Editing a minibinder against an HTH arsR-type domain-containing protein

The target is an HTH arsR-type domain-containing protein.

Target sequence: MPKQTLTVLEPEVCCAPLATAAVPAEAAADLAASFKALGDPVRLQLMSMIASADGGEACVCDLTPAFDLTGPTISHHLKVLREAGLVESDRRGTWVWYRANRPKLAALSALLAIGAPTA

Starting minibinder, the first working design: SNHRISRRRALRILRWLAEYYENFPDDFPDTLEELYEFLLEMGVFDEEDIDLFMDDIAEFAEANPGLTSAKDVVKEMLRVWEQ

Every structure, contact and outcome below is computed, so a better or worse interface means a predicted shift in binding that nobody has measured.

1. What happens when L40V and F45L enter the working design together? The modelled interface deteriorates, and the working design stays as it was. L40 is in the binder's helix 2 and F45 in the loop after it, and each makes a backbone hydrogen bond to the target's R91. Both bonds survive, as expected when only side chains change. What goes is a neighboring contact, binder V44 against target V60, while binder E47 gains one with R91. The lost V44 contact may account for the decline, though the two edits can't be separated.

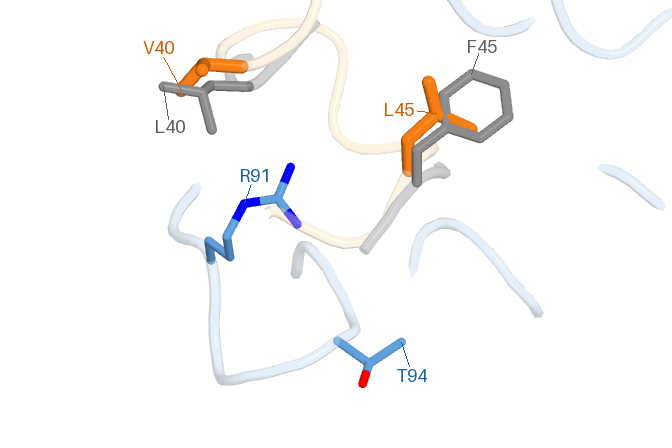
Close-up of L40V and F45L near target residues R91 and T94, with the old side chains gray, the new ones orange and the target's residues blue. The close-ups each come from a single predicted structure, whose polar contacts are dashed; the text counts only contacts that most of the models share.

2. How does the working design respond to F24Y, L39D, M42A and V44N? The modelled interface deteriorates sharply, so none of these edits is kept. Y24, in the loop after helix 1, still covers the target's T73 and H76. In helix 2, D39 sits loosely near S75, R82 and R91, and A42 keeps S75 but trades K79 for G71 and I74. N44, in the next loop, leaves V60 for W95. Binder Y20 also reaches S75, and E41 hydrogen-bonds to Y98, yet these gains don't compensate. One likely factor is that polar asparagine suits greasy V60 less well than valine does.

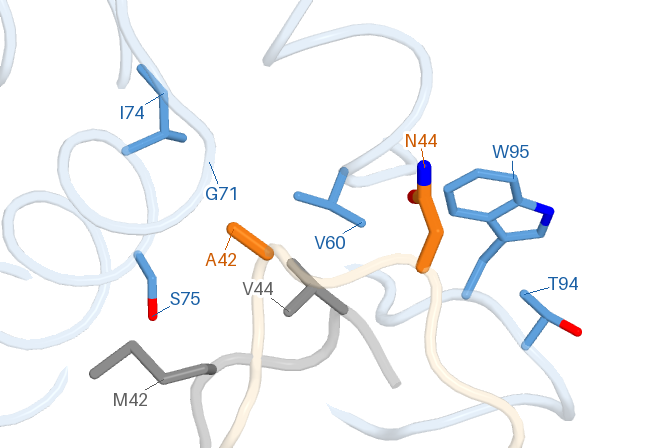
The old binder laid onto the new pose, showing M42A and V44N near target residues V60, G71, I74, S75, T94 and W95.

3. Can the working design take E19D, F24L, F38N and E41Q at once? The modelled interface deteriorates by a wide margin, and the mutant is set aside. Before the edits, E19 in helix 1 hydrogen-bonds to the target's T70 and rests on P72, F24 covers T73 and H76, F38 in helix 2 lies along K79, and E41 forms a salt bridge with R82. The mutant's own contacts can't be read reliably. Glutamine is neutral, so losing the charge pair with R82 probably contributes, but four edits share the result.

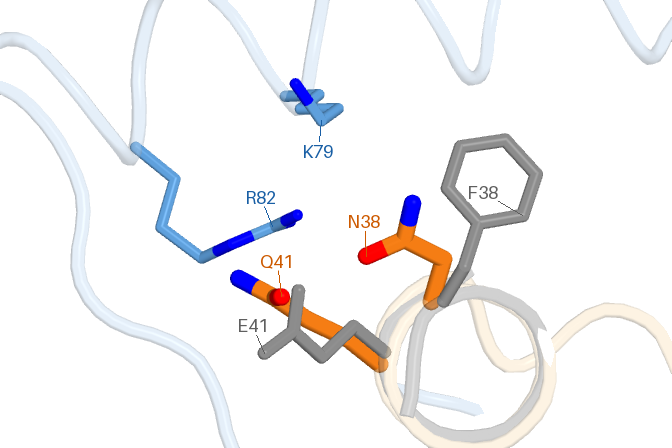
The mutant laid onto the earlier design's pose, showing F38N and E41Q near target residues K79 and R82.

4. What do E19V and D27Q do as a pair? The modelled interface gets far worse, and the working design is unchanged. E19 supplies the hydrogen bond to the target's T70. D27, in the loop after helix 1, hydrogen-bonds to H76 and pairs its negative charge with K79, despite having the like-charged E83 close by. The model gives no dependable placement for the new side chains. Both edits remove a negative charge, and the loss of the K79 salt bridge is a plausible part of the damage.

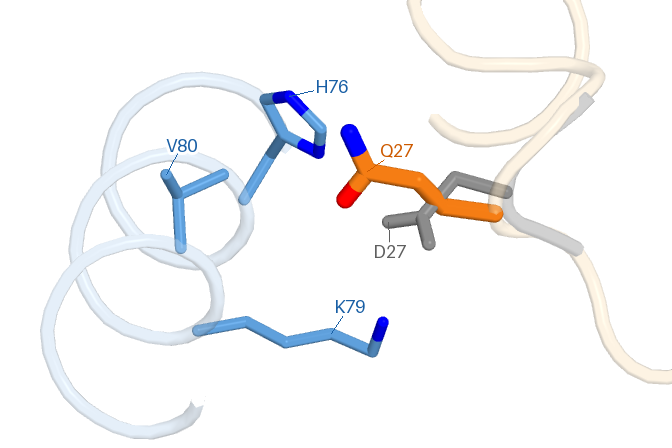
The mutant laid onto the earlier design's pose, showing D27Q near target residues H76, K79 and V80.

5. Does the interface tolerate V44I along with F45L? The modelled interface deteriorates, plainly but not drastically, and neither edit is adopted. L45 keeps the backbone hydrogen bond to the target's R91, as it does in the first mutant. I44 no longer holds any lasting contact, whereas V44 rests against V60, and F38 also comes away from K79. Isoleucine is as greasy as valine but larger, so the trouble may be one of fit rather than polarity.

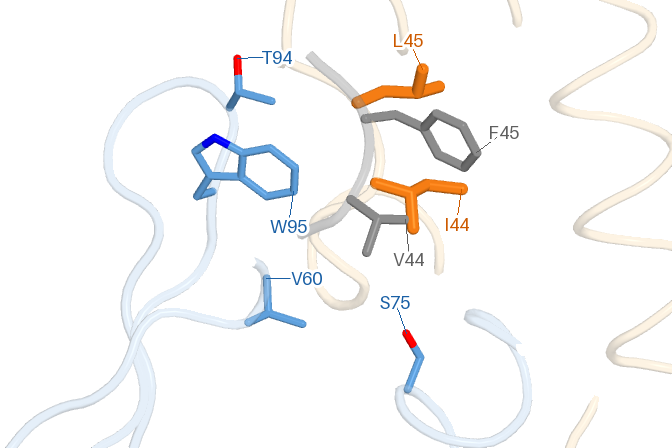
Close-up of V44I and F45L near target residues V60, S75, T94 and W95.

6. What follows from D46S combined with E62A? The modelled interface improves, and both edits carry forward into the working design. D46, in the loop after helix 2, starts with a hydrogen bond to the target's T94, while S46 only sits loosely near R91 and T94. E62, in helix 3, has no lasting target contact before or after its change to alanine. The visible change is therefore a lost bond, which doesn't explain a gain, and the pair can't be split to show which edit helps.

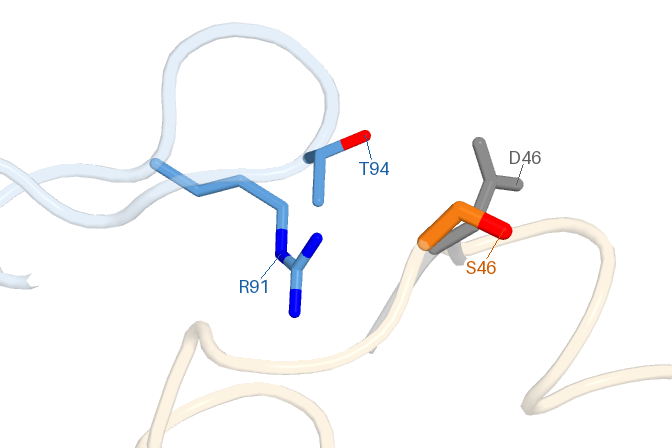
Close-up of D46S near target residues R91 and T94.

7. How does the new working design fare with F24L, F38H, E41D and E47R? Its modelled interface deteriorates heavily, and all four edits are dropped. F24 covers the target's T73 and H76, F38 lies along K79, E41 pairs with R82, and E47 at the start of helix 3 sits loosely by R91. No trustworthy contacts emerge for the replacements. E47R sets a positive side chain near the positive R91, where repulsion is likely, although the other three edits alter more substantial contacts.

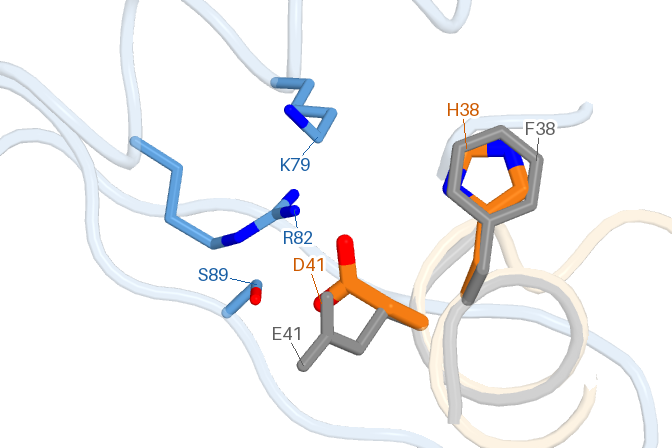
The mutant laid onto the earlier design's pose, showing F38H and E41D near target residues K79, R82 and S89.

8. What if Y20Q, F24S, F38Y and L39A are made together? The modelled interface becomes much worse, and the working design stands. Y20, in helix 1, rests on the target's P72 and H76 and hydrogen-bonds to H76. F24 covers T73 and H76, F38 contacts K79, and L39 lies only loosely near R91. How the new residues sit is uncertain. Y20Q and F24S together remove two aromatic rings from around H76, which probably costs contact surface, whereas F38Y keeps its ring.

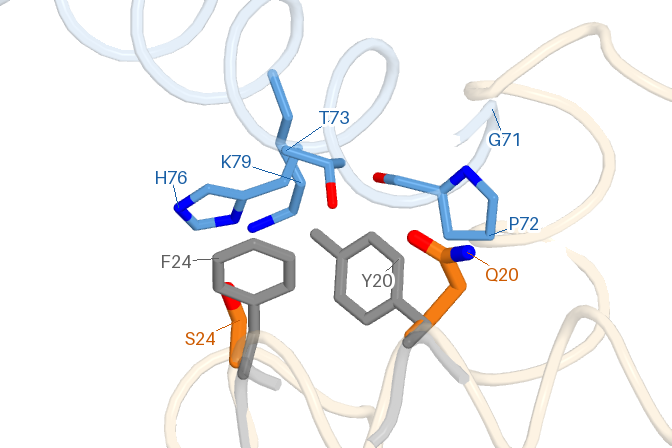
The mutant laid onto the earlier design's pose, showing Y20Q and F24S near target residues G71, P72, T73, H76 and K79.

9. Is the pair F24D and L40Q acceptable? The modelled interface suffers a large deterioration, and the working design is kept. F24 spreads its ring over the target's T73 and H76. L40 meets R91 through its backbone, so the glutamine side chain doesn't directly replace that bond. The new contacts are too uncertain to interpret. Aspartate is smaller than phenylalanine and charged, so it can't cover the same surface, though L40Q may add to the harm.

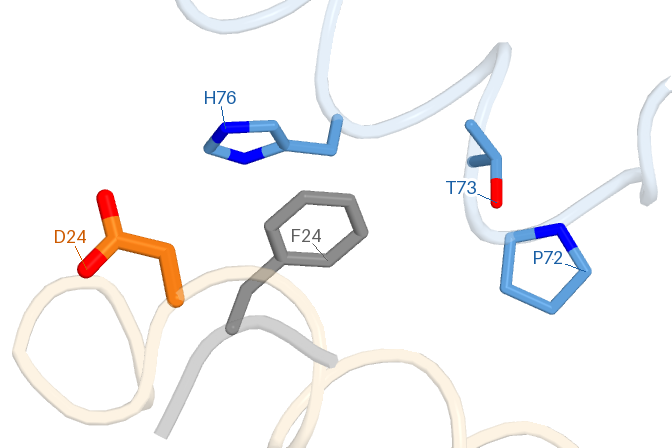
Close-up of F24D near target residues P72, T73 and H76.

10. What comes of A18L, Y20M, I57L and S69E? The modelled interface deteriorates greatly, and no edit is retained. Only one of the four original residues touches the target: Y20, which rests on P72 and H76 and hydrogen-bonds to H76. A18 in helix 1, I57 in helix 3 and S69 in a loop have no lasting contact. The mutant's interface isn't modelled reliably. Methionine lacks tyrosine's ring and polar group, so Y20M is a reasonable suspect, but an indirect effect from the others remains possible.

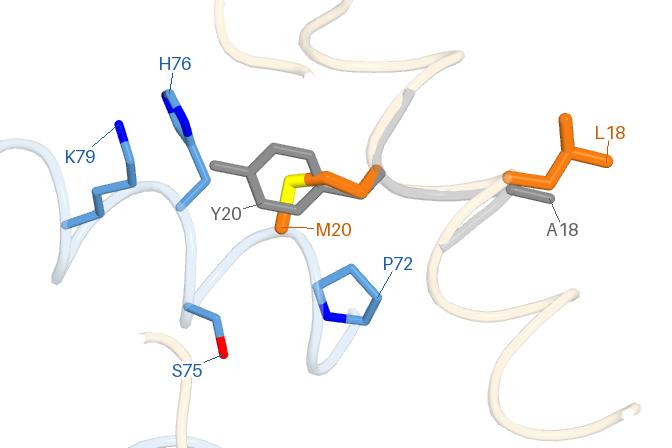
Close-up of A18L and Y20M near target residues P72, S75, H76 and K79.

11. What changes when N2H, S69E, K71H and W81Y are added? The modelled interface improves, and all four edits join the working design. N2 is near the start of the chain, S69 in a loop, and K71 and W81 in helix 4. None has a lasting target contact, before or after. The contacts thus give no reason for the gain, and no single edit can be credited. S69E does appear in the previous mutant too, so it isn't enough by itself to spoil an interface.

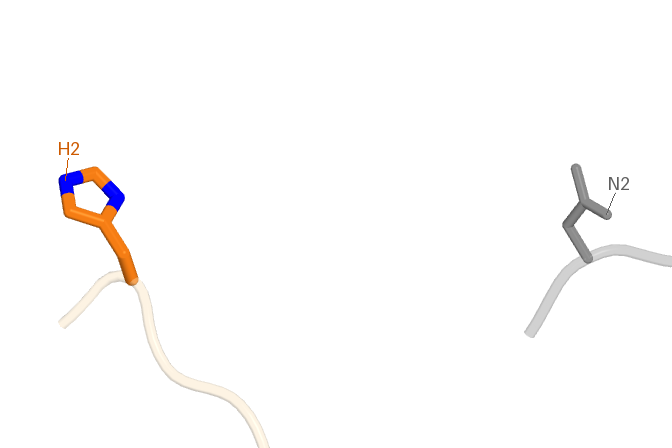
The old binder laid onto the new pose, showing N2H with no target residue close enough to be drawn.

12. How does the interface take E19L with S46A? The modelled interface deteriorates severely, and the working design keeps E19 and S46. Here the contacts can be compared directly. L19 still rests on the target's T70 and P72, but the hydrogen bond to T70 is gone, because leucine's side chain has no polar group to make it. A46 stays loosely near R91 and T94, just as S46 does. The missing bond is the clearest difference, though S46A isn't ruled out.

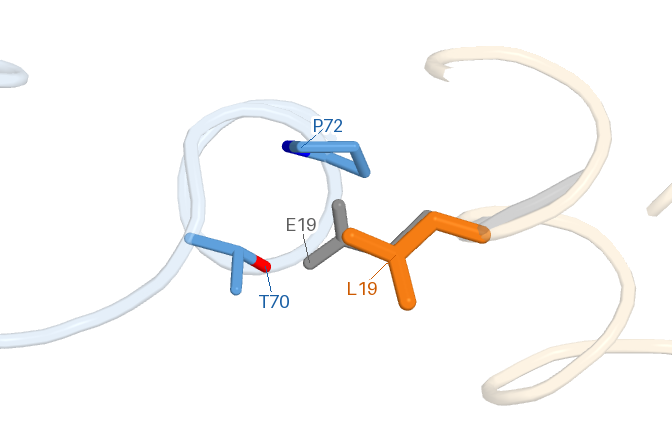
Close-up of E19L near target residues T70 and P72.

13. Can E19R, F24Y, V44T and I50Q work in combination? The modelled interface deteriorates strongly, and the edits are discarded. E19 bonds to the target's T70, F24 covers T73 and H76, and V44 now rests against both V60 and W95. I50, in helix 3, is only loosely near R91. The mutant offers no firm contacts to compare. E19R replaces a negative side chain with a longer, positive one, which may not preserve the T70 contact. F24Y keeps an aromatic ring, yet that doesn't rescue the combination.

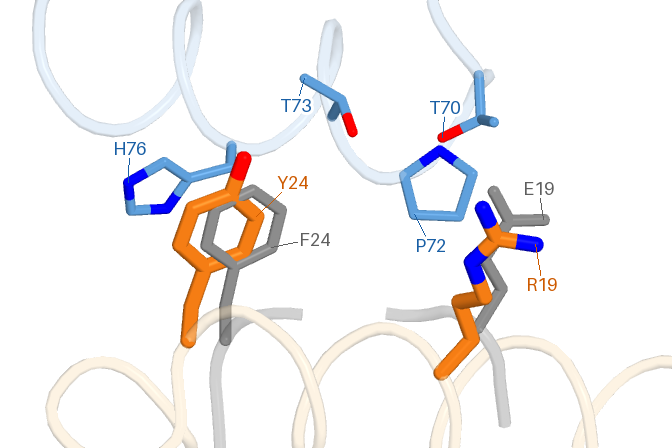
Close-up of E19R and F24Y near target residues T70, P72, T73 and H76.

14. What is the effect of E19D, F24N, L39M and L40A? The modelled interface is far poorer, and the working design remains in place. The edits alter the side chain that bonds to the target's T70, the ring over T73 and H76, and two neighbors in helix 2: L39, loosely near R91, and L40, bonded to R91 through its backbone. The new arrangement is unclear. Aspartate keeps glutamate's charge but is shorter, so it may fall short of T70. The other edits could matter as much.

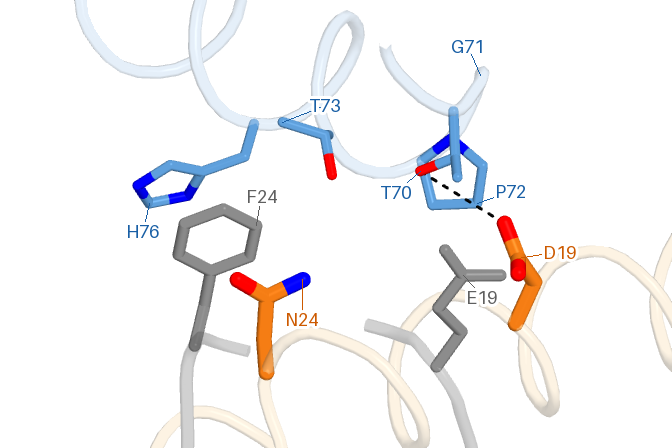
Close-up of E19D and F24N near target residues T70, G71, P72, T73 and H76.

15. Do F24L and G43A, a pair of modest size changes, suit the interface? The modelled interface deteriorates badly, and neither is taken up. F24 lies over the target's T73 and H76. G43, in the loop after helix 2, shares a backbone-to-backbone hydrogen bond with V96, on a target strand. The mutant's contacts are not settled enough to show whether that bond survives. Alanine adds a side chain where glycine has none, which may crowd this close approach, but F24L is an equally open explanation.

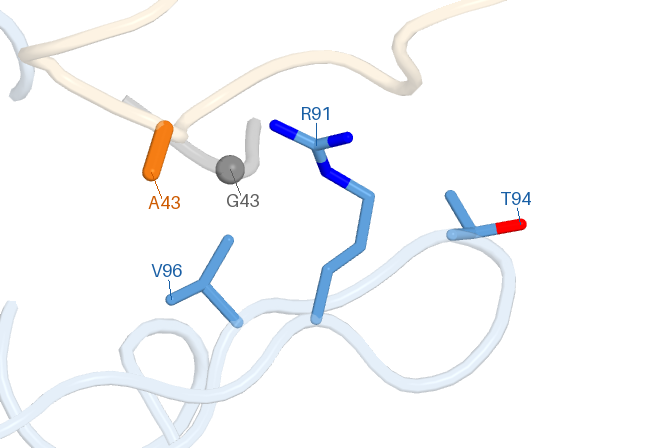
Close-up of G43A near target residues R91, T94 and V96.

16. What does the working design do with F24R and F38W? Its modelled interface deteriorates by a large amount, and the pair is rejected. F24 covers the target's T73 and H76, and F38 lies along K79. Neither new side chain has a dependable position. Arginine puts a flexible positive charge where a neutral ring used to sit, a poor match for that contact. Tryptophan is still aromatic but bulkier, and its share of the loss can't be told apart.

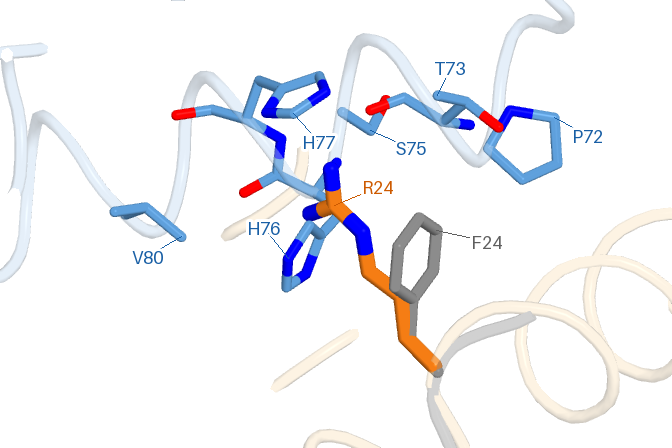
The mutant laid onto the earlier design's pose, showing F24R near target residues P72, T73, S75, H76, H77 and V80.

17. How do E19S, F24K, M42W and G43Y behave together? The modelled interface deteriorates markedly, and the working design is left untouched. The edits replace the partner of the target's T70, the ring over T73 and H76, the M42 side chain resting on S75 and K79, and the glycine bonded through its backbone to V96. No clear picture of the new contacts results. M42W and G43Y both add considerable bulk beside the target, so crowding is a likely contributor, alongside the changes at E19 and F24.

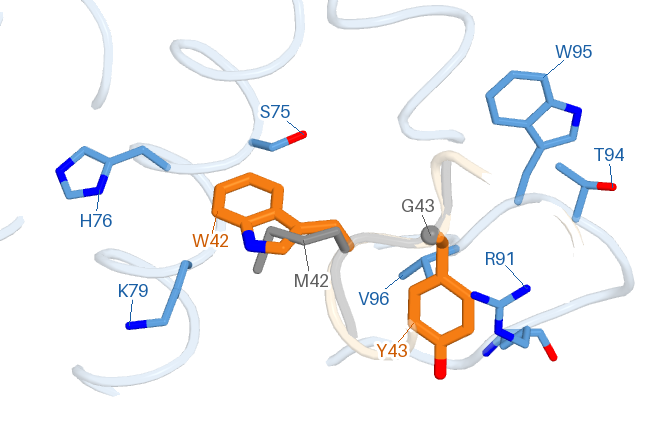
The mutant laid onto the earlier design's pose, showing M42W and G43Y near target residues S75, H76, K79, R91, T94, W95 and V96.

The overall best is the working design that carries D46S, E62A, N2H, S69E, K71H and W81Y. Its modelled interface is far better than that of the starting design.

Final design: SHHRISRRRALRILRWLAEYYENFPDDFPDTLEELYEFLLEMGVFSEEDIDLFMDDIAEFAAANPGLTEAHDVVKEMLRVYEQ

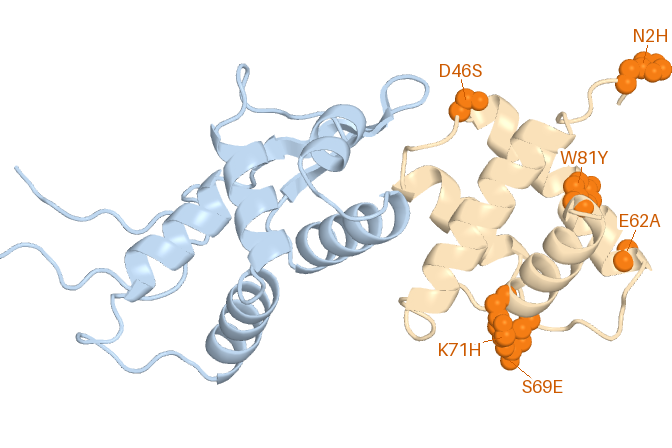
The whole final complex, with the target pale blue, the binder pale orange and the side chains that differ from the start shown as orange spheres.

What does this target want from a binder? Around the target's T70, P72, T73 and H76, the predictions favor keeping E19, Y20 and F24. Every mutant that changes one of them does much worse, whether the replacement is small, greasy, polar or charged. Each of those mutants carries other edits too, so the evidence is consistent rather than isolated. The clearest clue is at E19, where leucine keeps the packing but loses the hydrogen bond. At F24 a ring seems useful but not sufficient, since tyrosine also appears only in poor mutants.

Along K79 and R82, the predictions favor negative side chains at D27 and E41, an aromatic one at F38 and a medium-sized, greasy one at M42. Near V60 and W95, valine is the best choice seen at position 44: isoleucine, asparagine and threonine all come with losses. Glycine at 43 and the loop's backbone bonds to R91 and V96 also look worth protecting, and so do L40 and F45, even though their bonds come from the backbone. W16, which rests on G71, P72 and S75, is never tested.

Avoid adding positive charge near R91, dropping the negative partners of K79 and R82, or crowding the loop at 43 and 44. Position 46 is more forgiving, as serine there accompanies a gain. Both improvements involve residues with little or no lasting contact with the target, so edits away from the interface deserve a place in the search, even when the contacts can't say why they help.